# A nanobody against a NIPSNAP domain-containing protein

A proline in a loop of the target, a NIPSNAP domain-containing protein from Gammaproteobacteria, was the most distinctive residue of the site: side chains from both CDR2 and CDR3 of the starting nanobody gathered around its ring. Nothing here was measured, and all structures and outcomes are computed predictions.

Target sequence: MKTICKLLALSLLLSAASAWAQLKPYTDYEPSQEVTHITTVQVHANMIDDYLEGIRETWVASNKVAKELGHIKDYAVYVSELPSSGDFNVVLVQYFESAEKMQPSKERYDAFMKAWGKANEAKTRELVKNYPAMRDITGEYQLRRISFK

Starting nanobody: EVQLLESGGGLVQAGDSLRLSCAASGRTSRSKLTGWFRQAPGKEREFVAAIRSIGGNTYYADSVKGRFTISRDNAKNTVYLQMNSLKPEDTAIYYCAAKDQGGGMYIYNDALYYYWGQGTQVTVSS

Backbone model:
Amino acid sequence: MKTICKLLALSLLLSAASAWAQLKPYTDYEPSQEVTHITTVQVHANMIDDYLEGIRETWVASNKVAKELGHIKDYAVYVSELPSSGDFNVVLVQYFESAEKMQPSKERYDAFMKAWGKANEAKTRELVKNYPAMRDITGEYQLRRISFK
Amino acid sequence: EVQLLESGGGLVQAGDSLRLSCAASGRTSRSKLTGWFRQAPGKEREFVAAIRSIGGNTYYADSVKGRFTISRDNAKNTVYLQMNSLKPEDTAIYYCAAKDQGGGMYIYNDALYYYWGQGTQVTVSS
């Protein structure tokens, strides 16, 4: 009788401890409505300058237009200070104010194409086909910032 | 060395069905987004459909929604376009295209796809 009661009491204490260790969204931390899209890129050793020149006219220029249209909140390009220490040396970042803004939309696409123009589209087609020889895409992430309460 | 290979095009009658296949090999077998574009004579190339390799999300141009179905077989590294209720307006060269990223707000833009097949002709007679 007494030994069974002690084992039951210990089991209840272990269950209670497990419940207290669990963090709850919107109680213990706040997930942001914003989403950050990250592409990690391993540019081949002697290709970094050529790659950066290419994306300046394609990825960067197009994201500048997308930002002016309000389709993204911001964009960034990061170059690693330790290019040999991991599996990427360039990071391409787009900041979205919501997950909905990240979804495909014909209205946003049509507005982008109008602002971007045929000359920029043709240049992009020519430059983009060179990128697989310069680099590997090593990862793609969609991140939501959390803020601890 | 062929990276994306389309097949299944041909001449059919209005109302018929066709299934296009796009087999990926080499580097393109790891692509995260695969799509179909088409180009009719004298027209610009236009988006038809796309599918993500992860999650299986599908996207369609309004002109084909409800008639065309995109699907994938990961074991075969192959993407299919089932085209039902074909119309003369569907006559075009159909191109398979892919890119390494699965995301993107501008998936309708053909300039963002890195890998391209040679195309397969689809002709729909009235």

Residues are numbered sequentially along each chain, without an antibody numbering scheme. The proline, target Pro104, lay against binder Tyr59, Ile107 and Tyr108, but most of the interface came from CDR3. Its first residues ran past target Arg135, Ile137 and Glu140 in the strands. In its middle, binder Met105 and Tyr106 met a largely nonpolar patch around target His71, and its last residues followed the helical surface from target Glu121 to Pro132.

Each variant was made from the best design so far, called the parent, and compared with it.

## CDR3 along the strands and the proline loop

Variant 1 placed leucine, phenylalanine and leucine in place of binder Gly103, Tyr106 and Tyr114, respectively, and was far inferior by the score. No reliable binding pose emerged. In the parent, Gly103 had only grazed target Glu140, and Tyr114 had rested on target Val128. Tyr106 had packed against target Ala66, Tyr109, Phe112 and His71, and had hydrogen-bonded to that histidine. Phenylalanine lacks the hydroxyl for such a bond, but the loss could not be assigned to any one change. The starting design remained the parent.

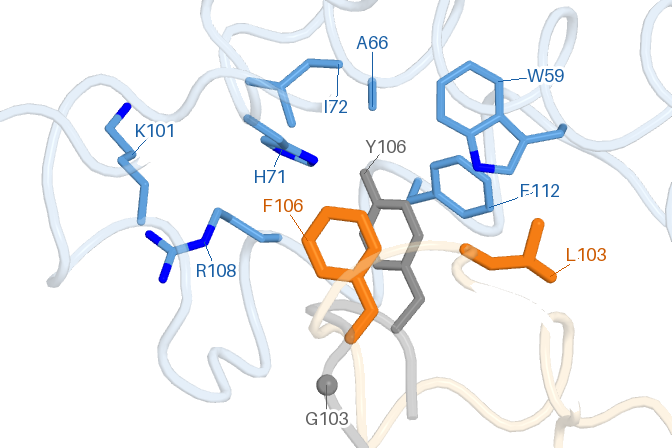
Phenylalanine in place of binder Tyr106 and leucine in place of Gly103, with old side chains gray, new ones orange and target residues, including Ala66, His71 and Phe112, blue. Dashes in these pictures mark polar contacts in a single prediction; a bond that most other predictions lack is treated as absent in the text.

With valine in place of binder Asp100, variant 2 had lower predicted affinity and was dropped. Valine kept the packing against target Ile137 but could not form the aspartate's salt bridge to target Arg135. This suggested that the charge pair mattered and that nonpolar contact alone was a poor substitute.

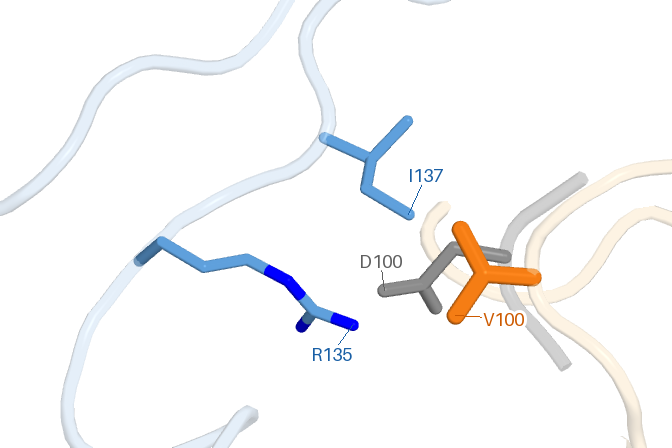
Valine in place of binder Asp100, with target Arg135 and Ile137.

Serine in place of binder Gly102 gave variant 3, which was superior by the score. The glycine had hydrogen-bonded to target Glu140 through its backbone. Serine preserved that bond and added one from its side chain, a small hydroxyl being a natural partner for a carboxylate. The addition plausibly explained the gain in this parent, even though binder Arg27 now lay near the like charge of target Arg135. Variant 3 became the parent.

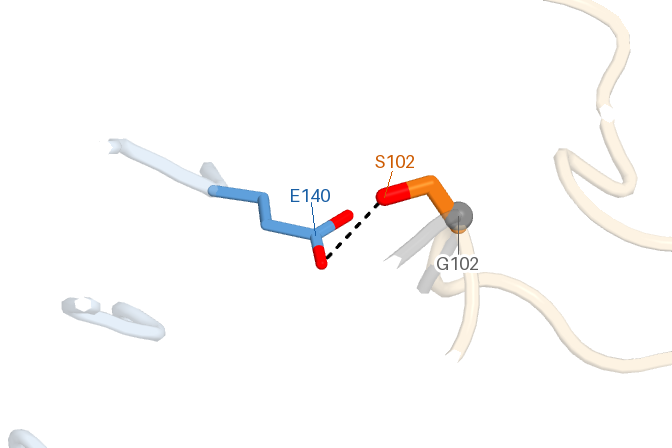
Serine in place of binder Gly102, with target Glu140.

Variant 4, with leucine in place of binder Ile107, left predicted affinity essentially unchanged. Both isomers packed against target Pro104, whose ring apparently accepted either branching pattern. Isoleucine was retained.

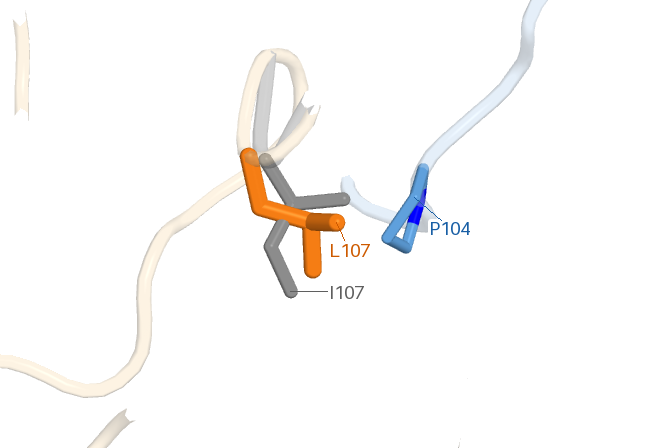
Leucine in place of binder Ile107, with target Pro104.

Variant 5 combined valine in place of binder Ser102, asparagine in place of Ile107 and glycine in place of Tyr115. The calculation strongly disfavored it, and the nanobody could not be placed with confidence. The changes removed the hydroxyl that had bonded to target Glu140, put a polar amide where a hydrocarbon had met target Pro104, and deleted the ring that had covered target Pro132. Any of these could have contributed, and none was kept.

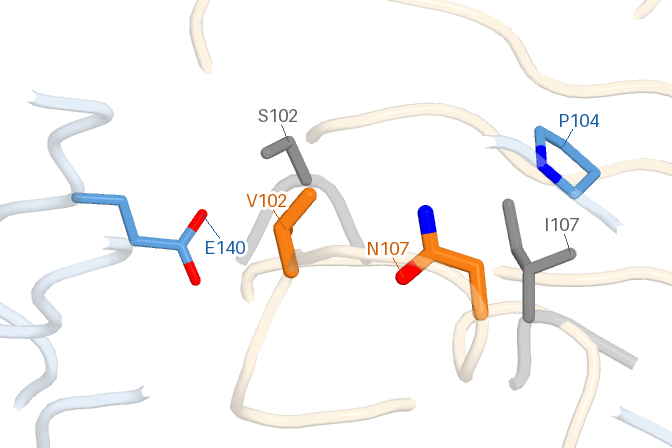
Valine in place of binder Ser102 and asparagine in place of Ile107, with target Pro104 and Glu140.

In variant 6, phenylalanine stood in place of binder Gln101, glycine in place of Ser102 and alanine in place of Gly104; predicted affinity was much lower. Phenylalanine extended the glutamine's packing on target Ile137 to Thr39 and Leu92. Alanine settled against target Pro104, which the glycine had hardly reached, while position 102 lost its side-chain bond to target Glu140.

Elsewhere, binder Arg30 gained a salt bridge to target Asp136, but binder Glu44 lost its bridge to target Lys118, and binder Tyr106 drew away from target Tyr109. These mixed effects did not readily explain so large a decline. Variant 3 stayed the parent.

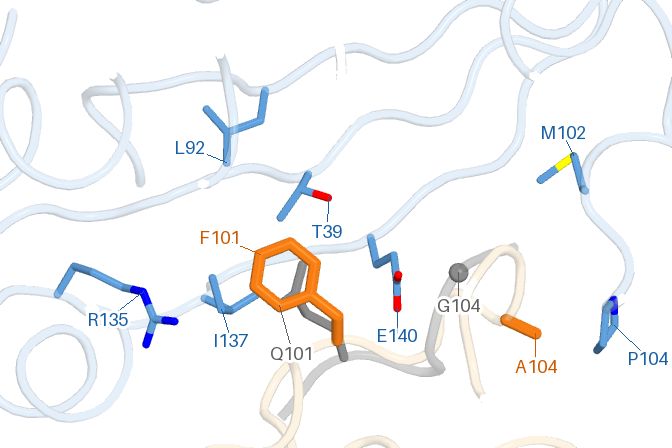
Phenylalanine in place of binder Gln101 and alanine in place of Gly104, with target residues including Thr39, Leu92, Pro104 and Ile137.

## The helical surface and the strand contacts

Variant 7 carried glutamate in place of binder Ser102, proline in place of Gly104 and tyrosine in place of Ala111. By the score, it was greatly inferior. The pose shifted, and the glutamate exchanged the serine's bonds to target Glu140 for contacts that included target Tyr51, Trp59 and Arg135. The new proline packed against target His37, Phe96 and Met102. The tyrosine reached target Met113 and Trp116 and kept the alanine's contacts with Glu121 and Thr124, but not with Arg125.

Charge repulsion from target Glu140, a stiffer loop or crowding at the helix might each have displaced the nanobody. The variant was discarded despite its new contacts.

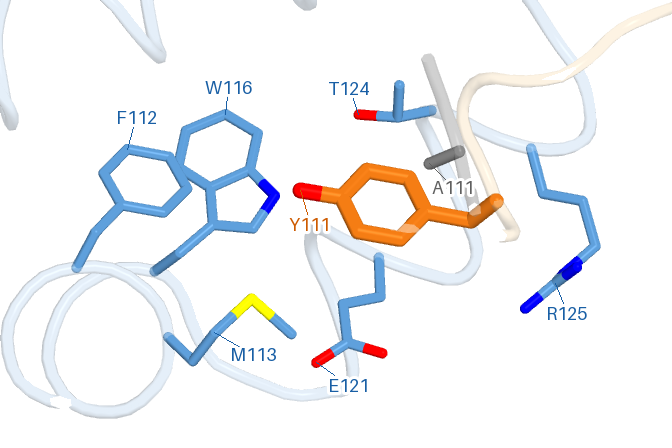
Tyrosine in place of binder Ala111, with target residues including Met113, Trp116, Glu121 and Thr124.

Variant 8 introduced serine in place of binder Gly103, alanine in place of Gly104 and glutamate in place of Tyr114, and the calculation strongly favored it. Glutamate preserved the tyrosine's packing on target Val128 and Pro132 while adding a salt bridge to target Arg135. Alanine packed against target Pro104, whereas the serine, like the glycine before it, only brushed target Glu140. Binder Met105 gained a main-chain hydrogen bond with target Met102, and binder Gln101 came against target Glu140, although binder Tyr108 left target Ser105.

Replacing adjacent glycines may have steadied the loop, but this variant could not apportion the gain among its changes. All three were carried forward in the new parent.

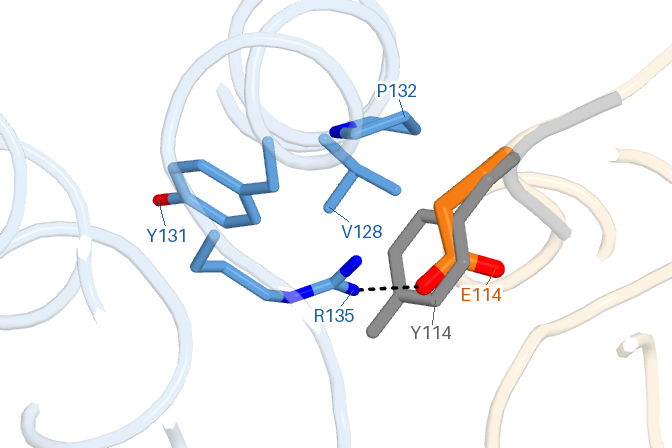
Glutamate in place of binder Tyr114, with target Val128, Tyr131, Pro132 and Arg135.

Leucine in place of binder Ser103, in variant 9, made no appreciable difference to predicted affinity. The longer side chain reached target His37, Phe96 and Met102, where serine had made almost no contact. However, binder Gln101 lost its packing on target Glu140, and binder Met105 its packing on target His71. Gains and losses may have cancelled, and serine stayed.

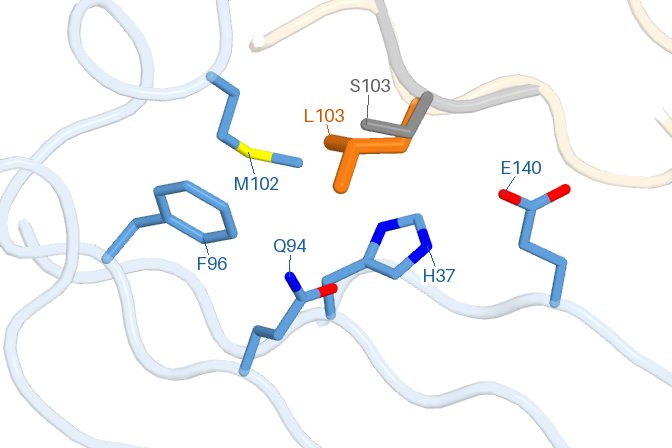
Leucine in place of binder Ser103, with target residues including His37, Phe96 and Met102.

Variant 10 restored glycine in place of binder Ser102 and scored about level with the parent. The side-chain bond to target Glu140 disappeared, as did the packing of binder Gln101 there, but the backbone bond persisted. Binder Ser103 formed a backbone bond to the same glutamate, perhaps in compensation. The advantage of Ser102 thus seemed to depend on its neighbors. The parent was unchanged.

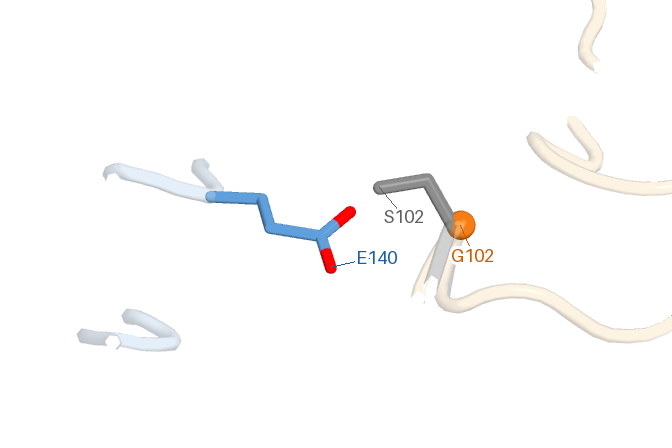
Glycine in place of binder Ser102, with target Glu140.

Isoleucine in place of binder Arg52, glycine in place of Ser102 and tyrosine in place of Glu114 made up variant 11, whose predicted affinity was far lower. Neither residue at position 52, in CDR2, held a lasting contact with the target. Glycine again gave up the side-chain bond to target Glu140. Tyrosine still packed on target Val128 and Pro132 but lost the salt bridge to Arg135.

Since the glycine alone had been neutral, suspicion fell on the other changes or on the combination. An indirect role for Arg52, such as supporting the loops, could not be excluded. Variant 8 remained the parent.

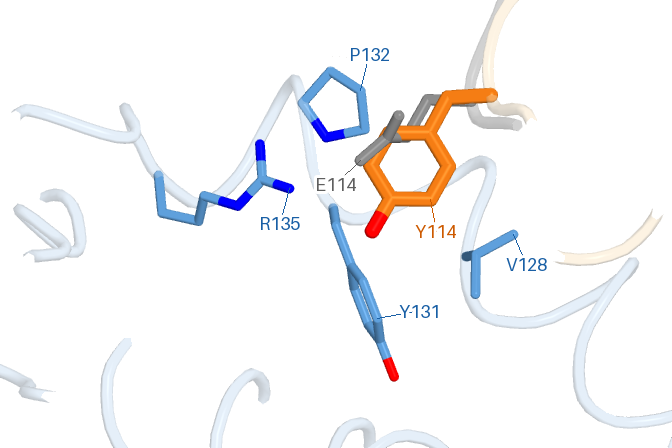
Tyrosine in place of binder Glu114, with target Val128, Tyr131, Pro132 and Arg135.

## The nonpolar patch and the polar residues nearby

With tryptophan in place of binder Met105, variant 12 was neither favored nor disfavored. The indole kept the methionine's packing on target Ile72 and Phe96 and its main-chain bond with Met102. It left target His71 and added packing on Ala66, Gln94 and Met102. Binder Gln101 and Ser103 gained hydrogen bonds to the target, while binder Asn109 lost its bond to target Glu121. The patch evidently had room for a larger side chain without rewarding it, and methionine was kept.

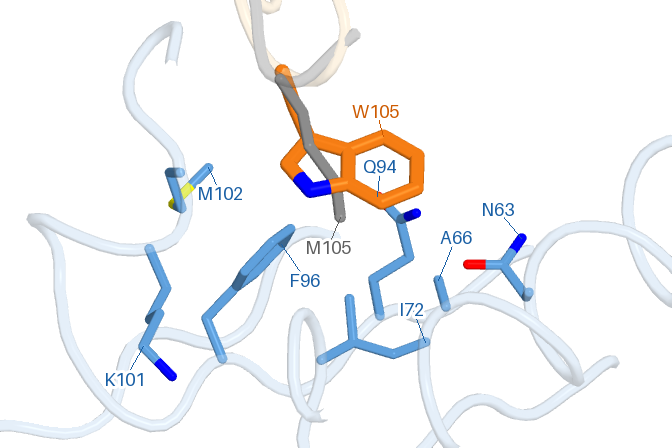
Tryptophan in place of binder Met105, with target residues including Ala66, Ile72, Gln94, Phe96 and Met102.

Variant 13 had glutamine in place of binder Glu114 and was comparable to the parent by the score. The amide preserved the packing on target Val128 and Pro132 but gave up the salt bridge to Arg135. That bridge was therefore dispensable and unlikely to explain, by itself, the outcome of variant 8 or 11. A flexible polar side chain may have suited this position better than a ring, although no variant isolated that comparison. Glutamate was retained.

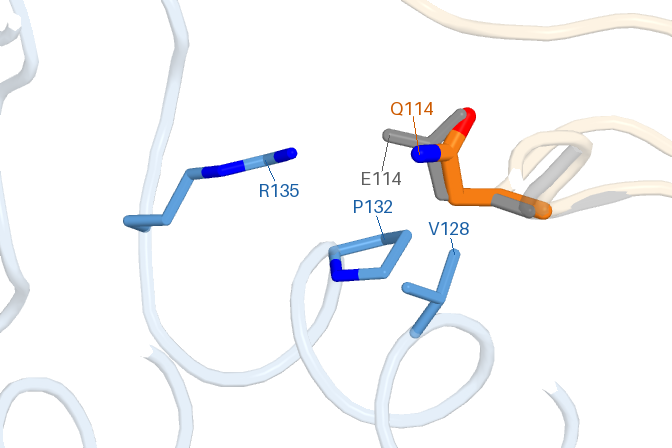
Glutamine in place of binder Glu114, with target Val128, Pro132 and Arg135.

Predicted affinity in variant 14, which had lysine in place of binder Gln101, was much the same. Glutamine had packed against target Thr39, Ile137 and Glu140; lysine touched only Ile137 and formed no salt bridge with the glutamate. The lost contacts apparently counted for little. The change was not adopted.

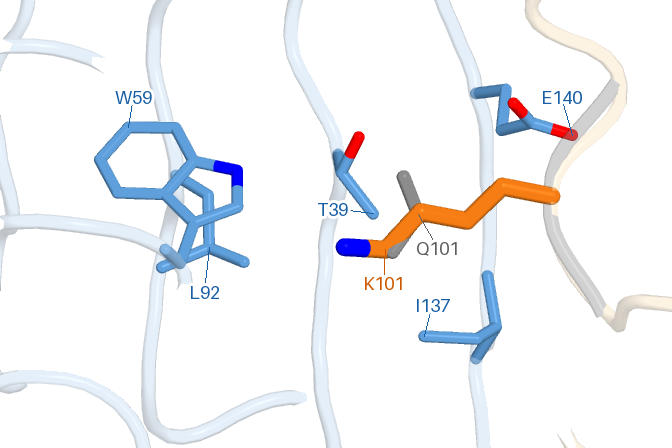
Lysine in place of binder Gln101, with target residues including Thr39, Ile137 and Glu140.

Alanine in place of binder Ser103 gave variant 15, toward which the calculation was indifferent. Both residues made only glancing contact with target Glu140, and binder Met105 lost its packing on target His71 at no evident cost. The serine hydroxyl thus appeared unnecessary, and the parent stood.

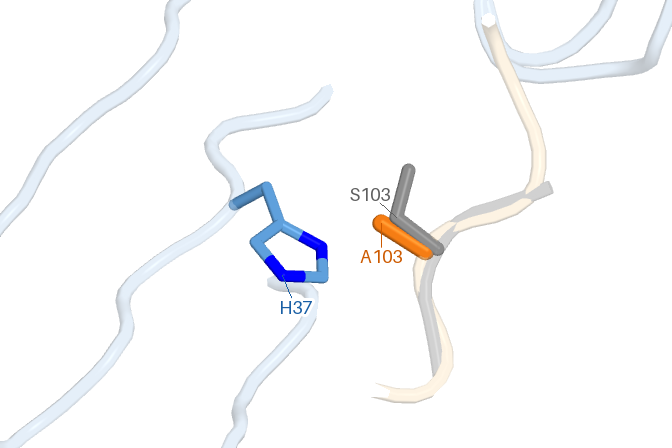
Alanine in place of binder Ser103, with target His37.

## The whole interface

The best design was variant 8, with serine in place of both Gly102 and Gly103, alanine in place of Gly104 and glutamate in place of Tyr114. It was far superior to the start by the score, and its interface was predicted with confidence.

Final nanobody: EVQLLESGGGLVQAGDSLRLSCAASGRTSRSKLTGWFRQAPGKEREFVAAIRSIGGNTYYADSVKGRFTISRDNAKNTVYLQMNSLKPEDTAIYYCAAKDQSSAMYIYNDALYEYWGQGTQVTVSS

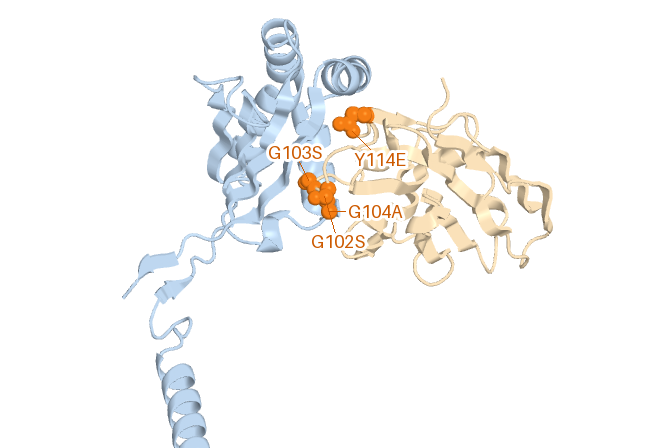
The final complex, with the target pale blue, the binder pale orange and side chains that differ from the start as orange spheres.

On the strands, the predictions favored an acidic residue at binder position 100 facing target Arg135. They also favored a small residue at 102 whose backbone could bond to target Glu140, with serine helpful in one parent and matched by glycine in another. Target Pro104 took nonpolar contact from binder Tyr59, Ala104, Tyr108 and either isoleucine or leucine at 107. The neighboring patch accepted methionine or tryptophan at 105, beside Tyr106 and its hydrogen bond to target His71.

On the helical surface, the favored design paired binder Asn109 with target Glu121 and binder Asp110 with target Arg125, kept alanine at 111 and laid Tyr115 on target Pro132, though none of these was tested alone. Glutamate and glutamine served equally at 114, over target Val128 and Pro132. Position 103 tolerated serine, alanine or leucine, and 101 glutamine or lysine.

The clearest thing to avoid was trading the charge of binder Asp100 for nonpolar packing. Combinations that pared down Tyr106 or Tyr115, put bulkier residues at 101, 102 or 111, or replaced Arg52 while restoring Tyr114 were also disfavored, with individual blame unresolved. Extra bulk at 103 or 105 added contacts without raising predicted affinity.